User: How does a nanobody grip a surface where charged arginines and lysines, which favor water, surround nonpolar side chains, which favor burial? The site is on Protein AbiQ from Eubacteriales.

Target sequence: MEFDVDVRLLSQQFVDDYPSSLYPEFMHKHARPYACLLIDTHEDYIISIPFRSSIHHNHAFLFSGTQRSKSTRSGLDYTKLVLIQKLEYIDNSAALVDNDEYKETRTNIVKIVNQMSKYIDDYVNHMKGTQLLHPREFSRRYRYPTLKYFHDILGIESSAEP

Starting nanobody: DVQLVESGGGLVQAGGSLRLSCAASGFTLSNEYMYWGRQAPGKGREWVSGIYDGDTLIAYASSVKGRFTISRDNAKNTLYLQMNNLKPEDTALYYCVKITLVLNDDSGELEAYDYWGQGTQVTVSS

Folding the sequences together gives this model.
């Protein structure tokens, strides 16, 4: 089992196409690193998960063995993920991330993939109506998710049609 | 003072249509997570449909998809459920439901609480 984790910035082209005025749920900090998951079984898109601090929910992979995690809830925030189909949205420049956070990410990549996949799958199944979450749980878990911007990639059809 | 008042229920023949209304007061429907639930006699509560972010995030239970349409009119602070092609198994007390999110200061997590109206009866005869 080999998983490559490539840490990149999102490009200026991404910022131009997804401006904060139209997409307020995306993390808008310039130079924010994303863990870009490159795995053999994903064919159509790259899953990019932002590194951040001050995560006050459990829908994230929280670091436990890093310097930053001693003072703040830091990790990879699944609620702010970006699904990328255009390589032009990924900056070619290496992003700066602490070596201990990179190492913990690589060590736990299988757990991260499993947690992220469940987070996405539960959303998709609810929105398709095939396996519903309790309304309280859906509202709490998915209040301001970035997933709402990727319905076409996720195969979620509009249900507002007659 | 939060109030949810459902109306529009009644007796209808199978294949018929009804439109339920939920007049909300004490809060603004705009950008609230709202849903319709129902409870058939002798059964537990069942989720029917939800409307989440404007008019673009809408979900339906599989049993009603294609027959029911949730909508809201934010100027009138009113939630709607258009029910078409009604079946006897749709017979239930229908509730308008508001979800309230409260930040838990200790954990930093949002906790969700639901507020239910009194309901409006829908009875579908065969």
């Amino acid at each position: 089992m080999e998983f490559d984790v490539d840490v990149r910035l999102l490009s200026q082209q991404f910022v131009d196409d997804y401006p904060s005025s139209l997409y307020p749920e995306f993390m808008h900090k310039h130079a924010r690193p994303y863990a870009c998951l490159l795995i053999d079984t994903h064919e159509d898109y790259i899953i990019s998960i932002p590194f951040r601090s001050s995560i006050h929910h459990n829908h994230a992979f929280l670091f436990s063995g890093t310097q930053r995690s001693k003072s703040t809830r830091s990790g990879l925030d699944y609620t702010k993920l970006v699904l990328i189909q255009k390589l032009e949205y990924i900056d070619n420049s290496a992003a700066l991330v602490d070596n201990d956070e990179y190492k913990e990410t690589r060590t736990n990549i299988v757990k991260i993939v499993n947690q992220m996949s469940k987070y996405i799958d539960d959303y998709v199944n609810h929105m398709k109506g095939t396996q519903l979450l309790h309304p309280r749980e859906f509202s709490r878990r998915y209040r301001y998710p970035t997933l709402k911007y990727f319905h076409d990639i996720l195969g979620i059809e509009s249900s507002a049609e007659p | 003072d939060v109030q949810l008042v459902e109306s529009g229920g009644g007796l209808v023949q199978a294949g018929g249509s009804l439109r339920l209304s939920c007049a909300a007061s004490g809060f603004t429907l705009s950008n609230e997570y709202m849903y319709w639930g129902r409870q058939a006699p002798g059964k537990g509560r069942e989720w029917v449909s939800g409307i989440y972010d404007g008019d673009t995030l809408i979900a339906y239970a599989s049993s009603v998809k294609g027959r029911f349409t949730i909508s809201r009119d934010n100027a009138k602070n009113t939630l709607y459920l258009q029910m078409n092609n009604l079946k006897p198994e749709d017979t239930a007390l229908y509730y308008c439901v508001k979800i309230t999110l409260v930040l838990n200061d200790d954990s930093g997590e949002l906790e969700a609480y639901d507020y239910w109206g009194q309901g409006t009866q829908v009875t579908v005869s065969s």

Model: It has to cover the nonpolar surface while giving partners to any polar groups it buries. Every structure and binding effect described here is a computational prediction, not a measurement. Numbering is sequential along each chain rather than following an antibody scheme, and each trial is compared with the baseline, the best design so far.

User: What do T56P and I58A do in the binder's CDR2?

Model: They are predicted to impair binding greatly. T56 has no lasting target contact, while the I58 backbone hydrogen-bonds to target S159. The variant cannot be placed reliably, so its contacts offer no explanation.

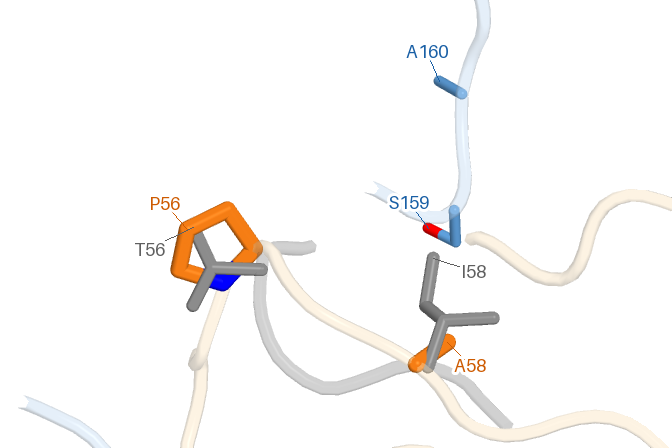
T56P and I58A near target S159 and A160, with old side chains gray, new ones orange and target residues blue. In every panel, a dashed line is a polar contact in that particular model; the description keeps to bonds found in a majority of the models.

User: And T56P alone?

Model: That is expected to be a weaker binder. Neither residue steadily touches the target, but binder Y33 loses its packing against target R143. Proline restricts the backbone, so it may act through loop shape.

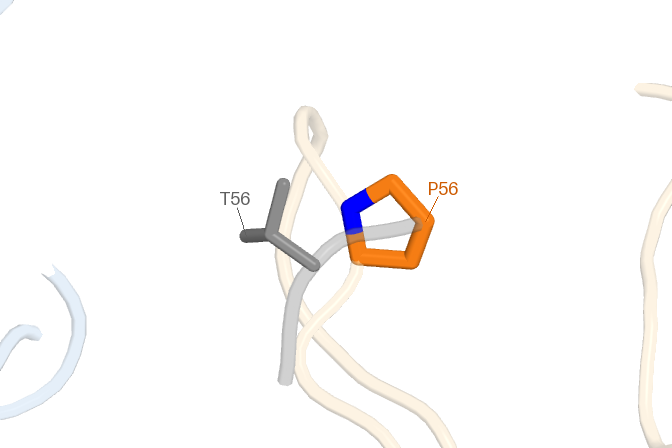
T56P, with the old binder overlaid on the new pose and no target residue close enough to draw.

User: What about D55I next door?

Model: It is predicted to impair binding. Position 55 has no steady target contact before or after, and binder Y33 again leaves target R143. Removing a negative charge near a basic surface may contribute.

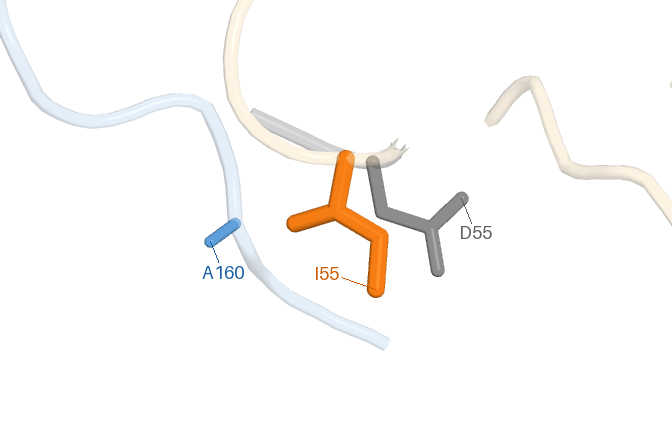
D55I with target A160.

User: Suppose Y52L in CDR2 accompanies D114W in CDR3?

Model: A far weaker binder is expected. In the baseline, Y52 hydrogen-bonds to target H126 and rests on F138, while D114 forms a salt bridge with target R136. The replacements lack those polar groups, but no dependable pose shows which loss matters.

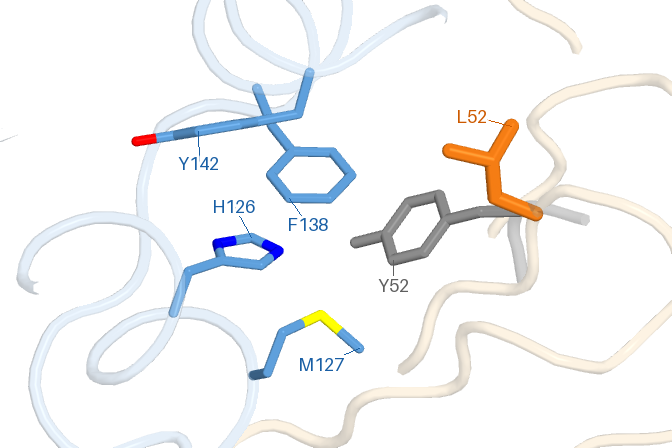
Y52L with target H126, M127, F138 and Y142.

User: How do Y33T in CDR1 and Y113M in CDR3 fare?

Model: The pair is predicted to impair binding. Y33 lies against target F138, S139 and R143 and hydrogen-bonds to the backbone of Y142 and R143, whereas binder Y113 only grazes target R136. The new arrangement is too uncertain to interpret.

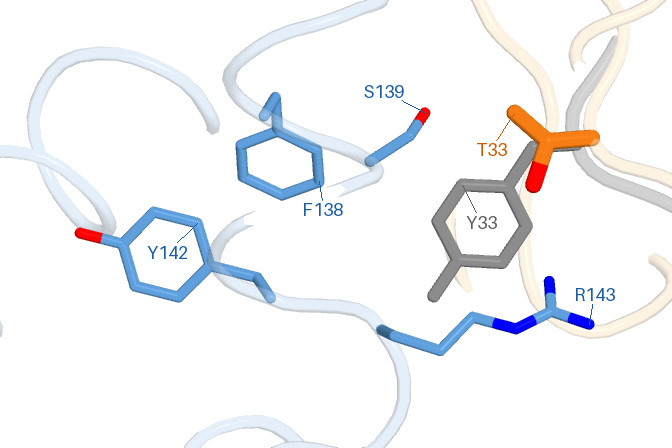
Y33T with target F138, S139, Y142 and R143.

User: And D53A in CDR2 with A112G in CDR3?

Model: Predicted binding is severely impaired. D53 pairs with target K148, despite sitting near the target's like-charged E25, and A112 touches target R136 and R140. Losing a salt bridge or loosening CDR3 could be responsible, though the pose is unresolved.

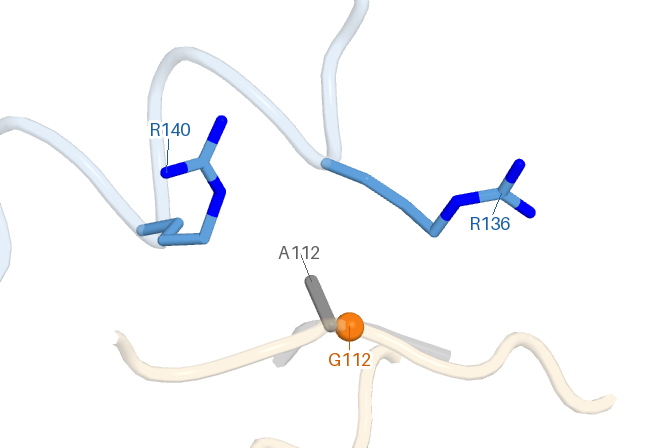
A112G with target R136 and R140.

User: What does Y33N do?

Model: It is predicted to improve binding and becomes the baseline. Asparagine trades the ring's broad contacts for packing and a hydrogen bond at target S139. Binder Y35 and W47 gain target H134, and binder Y52 gains target P135, although some contacts to target H126, M127 and G129 disappear. The smaller residue may let the binder settle differently, but size alone is a doubtful explanation, given the threonine-containing pair.

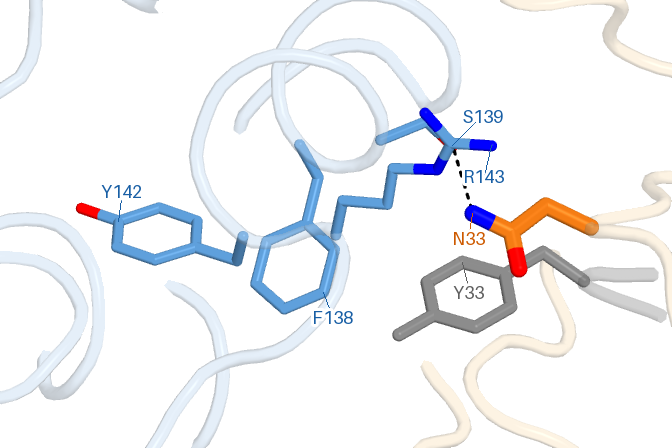
Y33N with target F138, S139, Y142 and R143.

User: From there, what about L57S in CDR2 and L110Y in CDR3?

Model: This variant is expected to be a weaker binder. Serine keeps target M127 but loses leucine's contact with F138. Y110 still lies against target R143 and now hydrogen-bonds to it, while its backbone bond to target R140 goes. Poorer nonpolar coverage is one plausible cause.

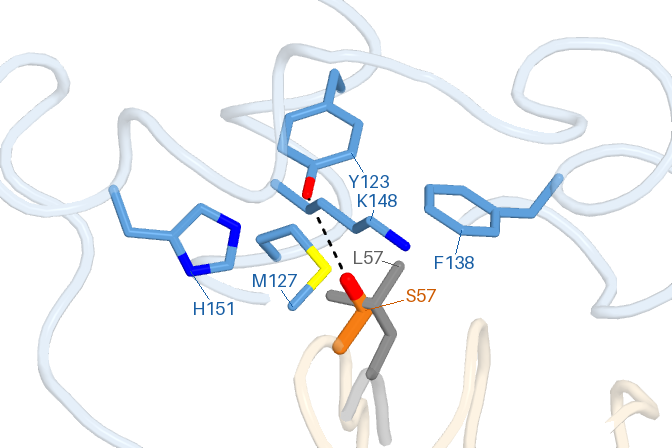
L57S with target Y123, M127, F138, K148 and H151.

User: What if D55I joins E109D in CDR3?

Model: Together they are predicted to impair binding. I55 now reaches target P145 and K148, but binder D53 loses its salt bridge to that lysine. D109 keeps glutamate's polar links to target N58 and R140 without the packing on N58. D55I is suspect from its earlier trial, though not isolated here.

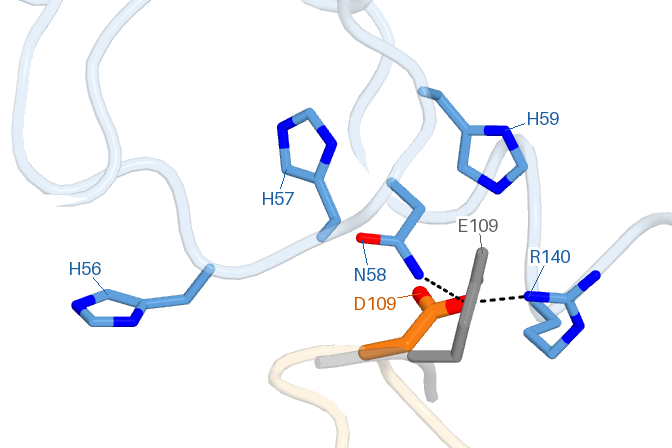
E109D with target H56, H57, N58, H59 and R140.

User: And N33Y with I99V in CDR3?

Model: A much weaker binder is expected. N33 hydrogen-bonds to target S139, and I99 covers target P135 and S139. The variant has no trustworthy pose. Undoing Y33N probably contributes, and valine's share is unknown.

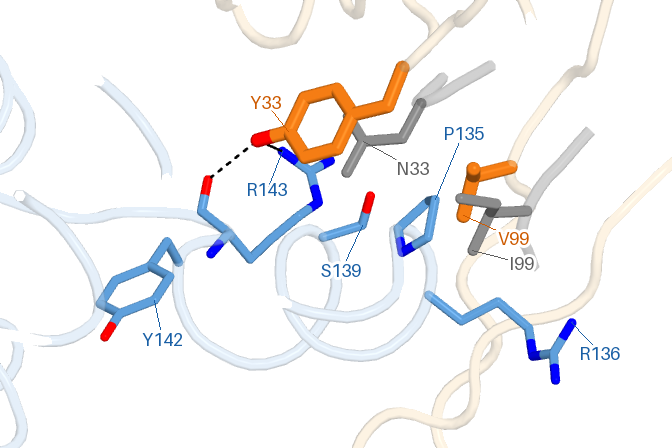
N33Y and I99V with target P135, R136, S139, Y142 and R143.

User: How about L101Y and A112Y, both in CDR3?

Model: They are predicted to impair binding sharply. L101 spans target S139, R140 and R143, but tyrosine retains only R143. Y112 adds target S139 to alanine's contacts with R136 and R140, while binder E109 loses its salt bridge to target R140. The rings may crowd this region.

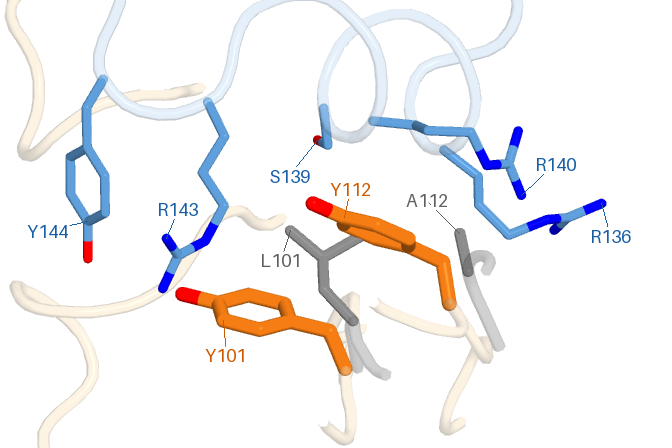
L101Y and A112Y with target R136, S139, R140, R143 and Y144.

User: What happens with L103Y and E109D in that loop?

Model: The result is expected to be a stronger binder, and both substitutions join Y33N in the baseline. Y103 rests against target H56, which leucine only brushes. D109 keeps the salt bridge to target R140, touches H57 and N58, and hydrogen-bonds to the N58 backbone. The binder's backbone gains a bond from G108 to target R73 and loses one from S107 to target N58. Since E109D also appears in a losing pair, tyrosine or the combination may be responsible.

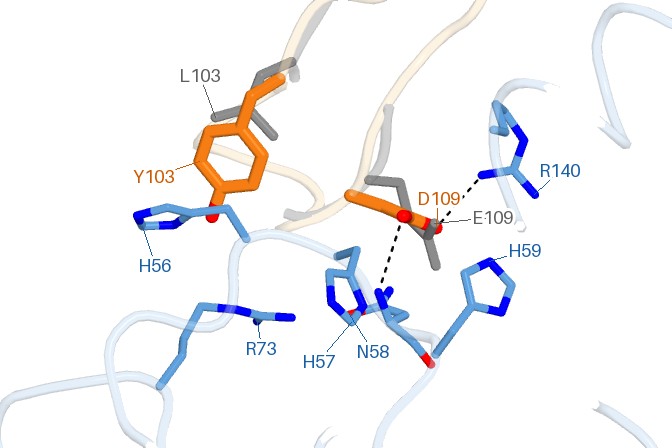
L103Y and E109D with target H56, H57, N58, R73 and R140.

User: And Y103W?

Model: It is predicted to impair binding. Tryptophan keeps target H56 and adds H57 and R73, so the contacts do not explain the decline. Touching more of the target need not mean fitting it better.

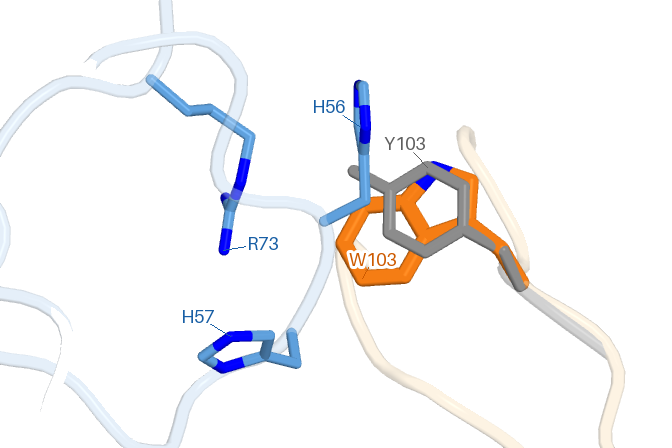
Y103W with target H56, H57 and R73.

User: What of L110H with D114W?

Model: This pair is expected to give a far weaker binder. Histidine preserves leucine's contact with target R143 and adds a backbone bond to R140. W114 lies against target H134 and R136 but cannot form aspartate's salt bridge, and contacts shift around binder Y35, W47 and Y52. The missing charge is a plausible cause.

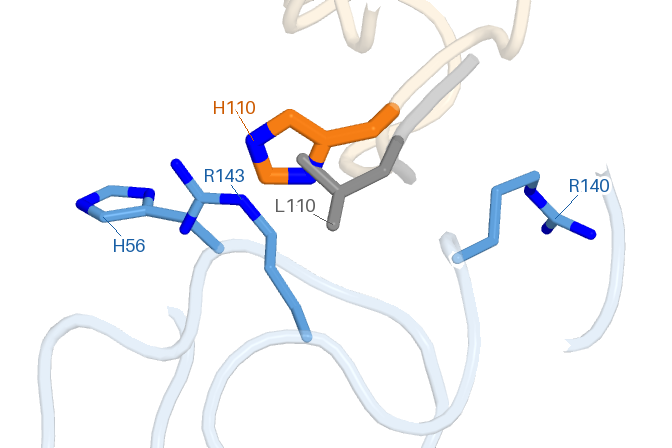
L110H with target H56, R140 and R143.

User: What does L57I change?

Model: Binding is predicted to be impaired. Isoleucine keeps target M127 and F138 but exchanges Y123 for P145 and K148. Binder Y35 and W47 lose target H134, and binder Y52 loses target P135. Branching nearer the backbone may displace this whole face.

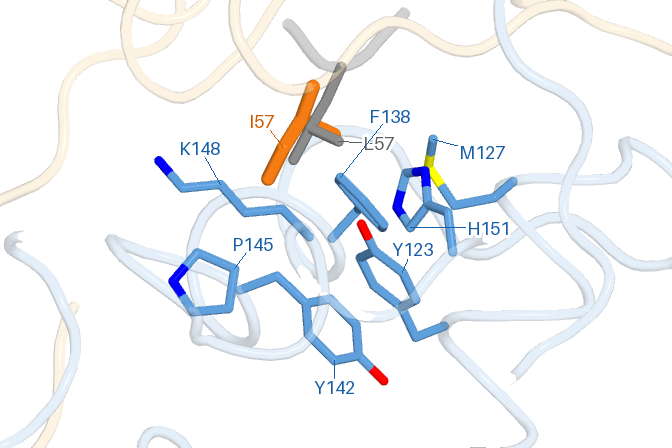
L57I with target Y123, M127, F138, P145 and K148.

User: And S107H with A112I in CDR3?

Model: They are predicted to impair binding heavily. H107 loses serine's faint contact with target N58, while I112 touches target R140 as well as alanine's partner, R136. Crowding is possible, but the contacts do not clearly account for so large a drop.

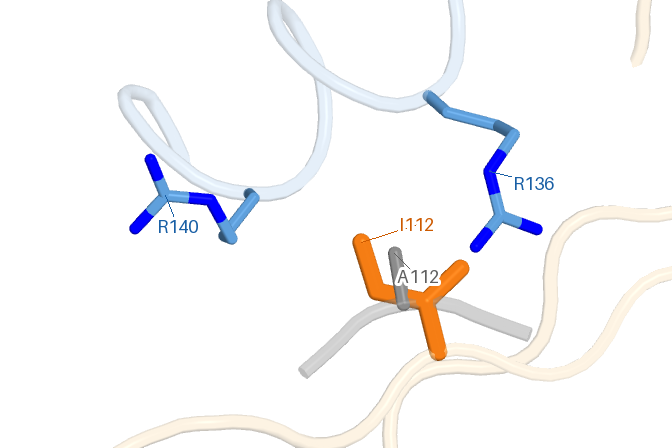
A112I with target R136 and R140.

User: Which design is best overall?

Model: The one carrying Y33N, L103Y and E109D. It is expected to be a far stronger binder than the start, and its interface is modelled with confidence.

Final sequence: DVQLVESGGGLVQAGGSLRLSCAASGFTLSNENMYWGRQAPGKGREWVSGIYDGDTLIAYASSVKGRFTISRDNAKNTLYLQMNNLKPEDTALYYCVKITLVYNDDSGDLEAYDYWGQGTQVTVSS

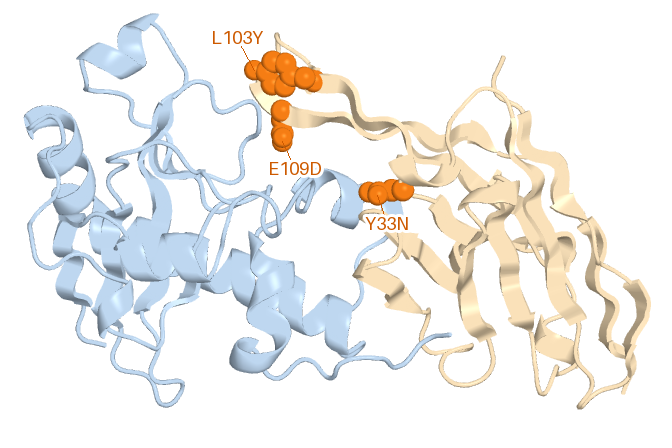
The final complex, with the target pale blue, the binder pale orange and side chains that differ from the start as orange spheres.

User: So what does this target want from a binder?

Model: The predictions favor binder aromatics Y35, W47 and Y52 over the target patch running from L132 to F138, with leucine at binder position 57 against target Y123, M127 and F138. Around target S139, they favor the small hydrogen-bonding N33, flanked by aliphatic I99 and L101. Binder acids D53, D109 and D114 pair with target K148, R140 and R136 respectively, while binder Y103 covers target H56 and binder L110 meets target R143. Single substitutions support the choices at 33, 57 and 103, and the rest depend on paired changes or modelled contacts.

In the binder, the predictions disfavor proline at 56, isoleucine at 55 or 57, and tryptophan at 103. Less directly, they argue against removing the acids at 53 and 114 or replacing the compact alanine at 112.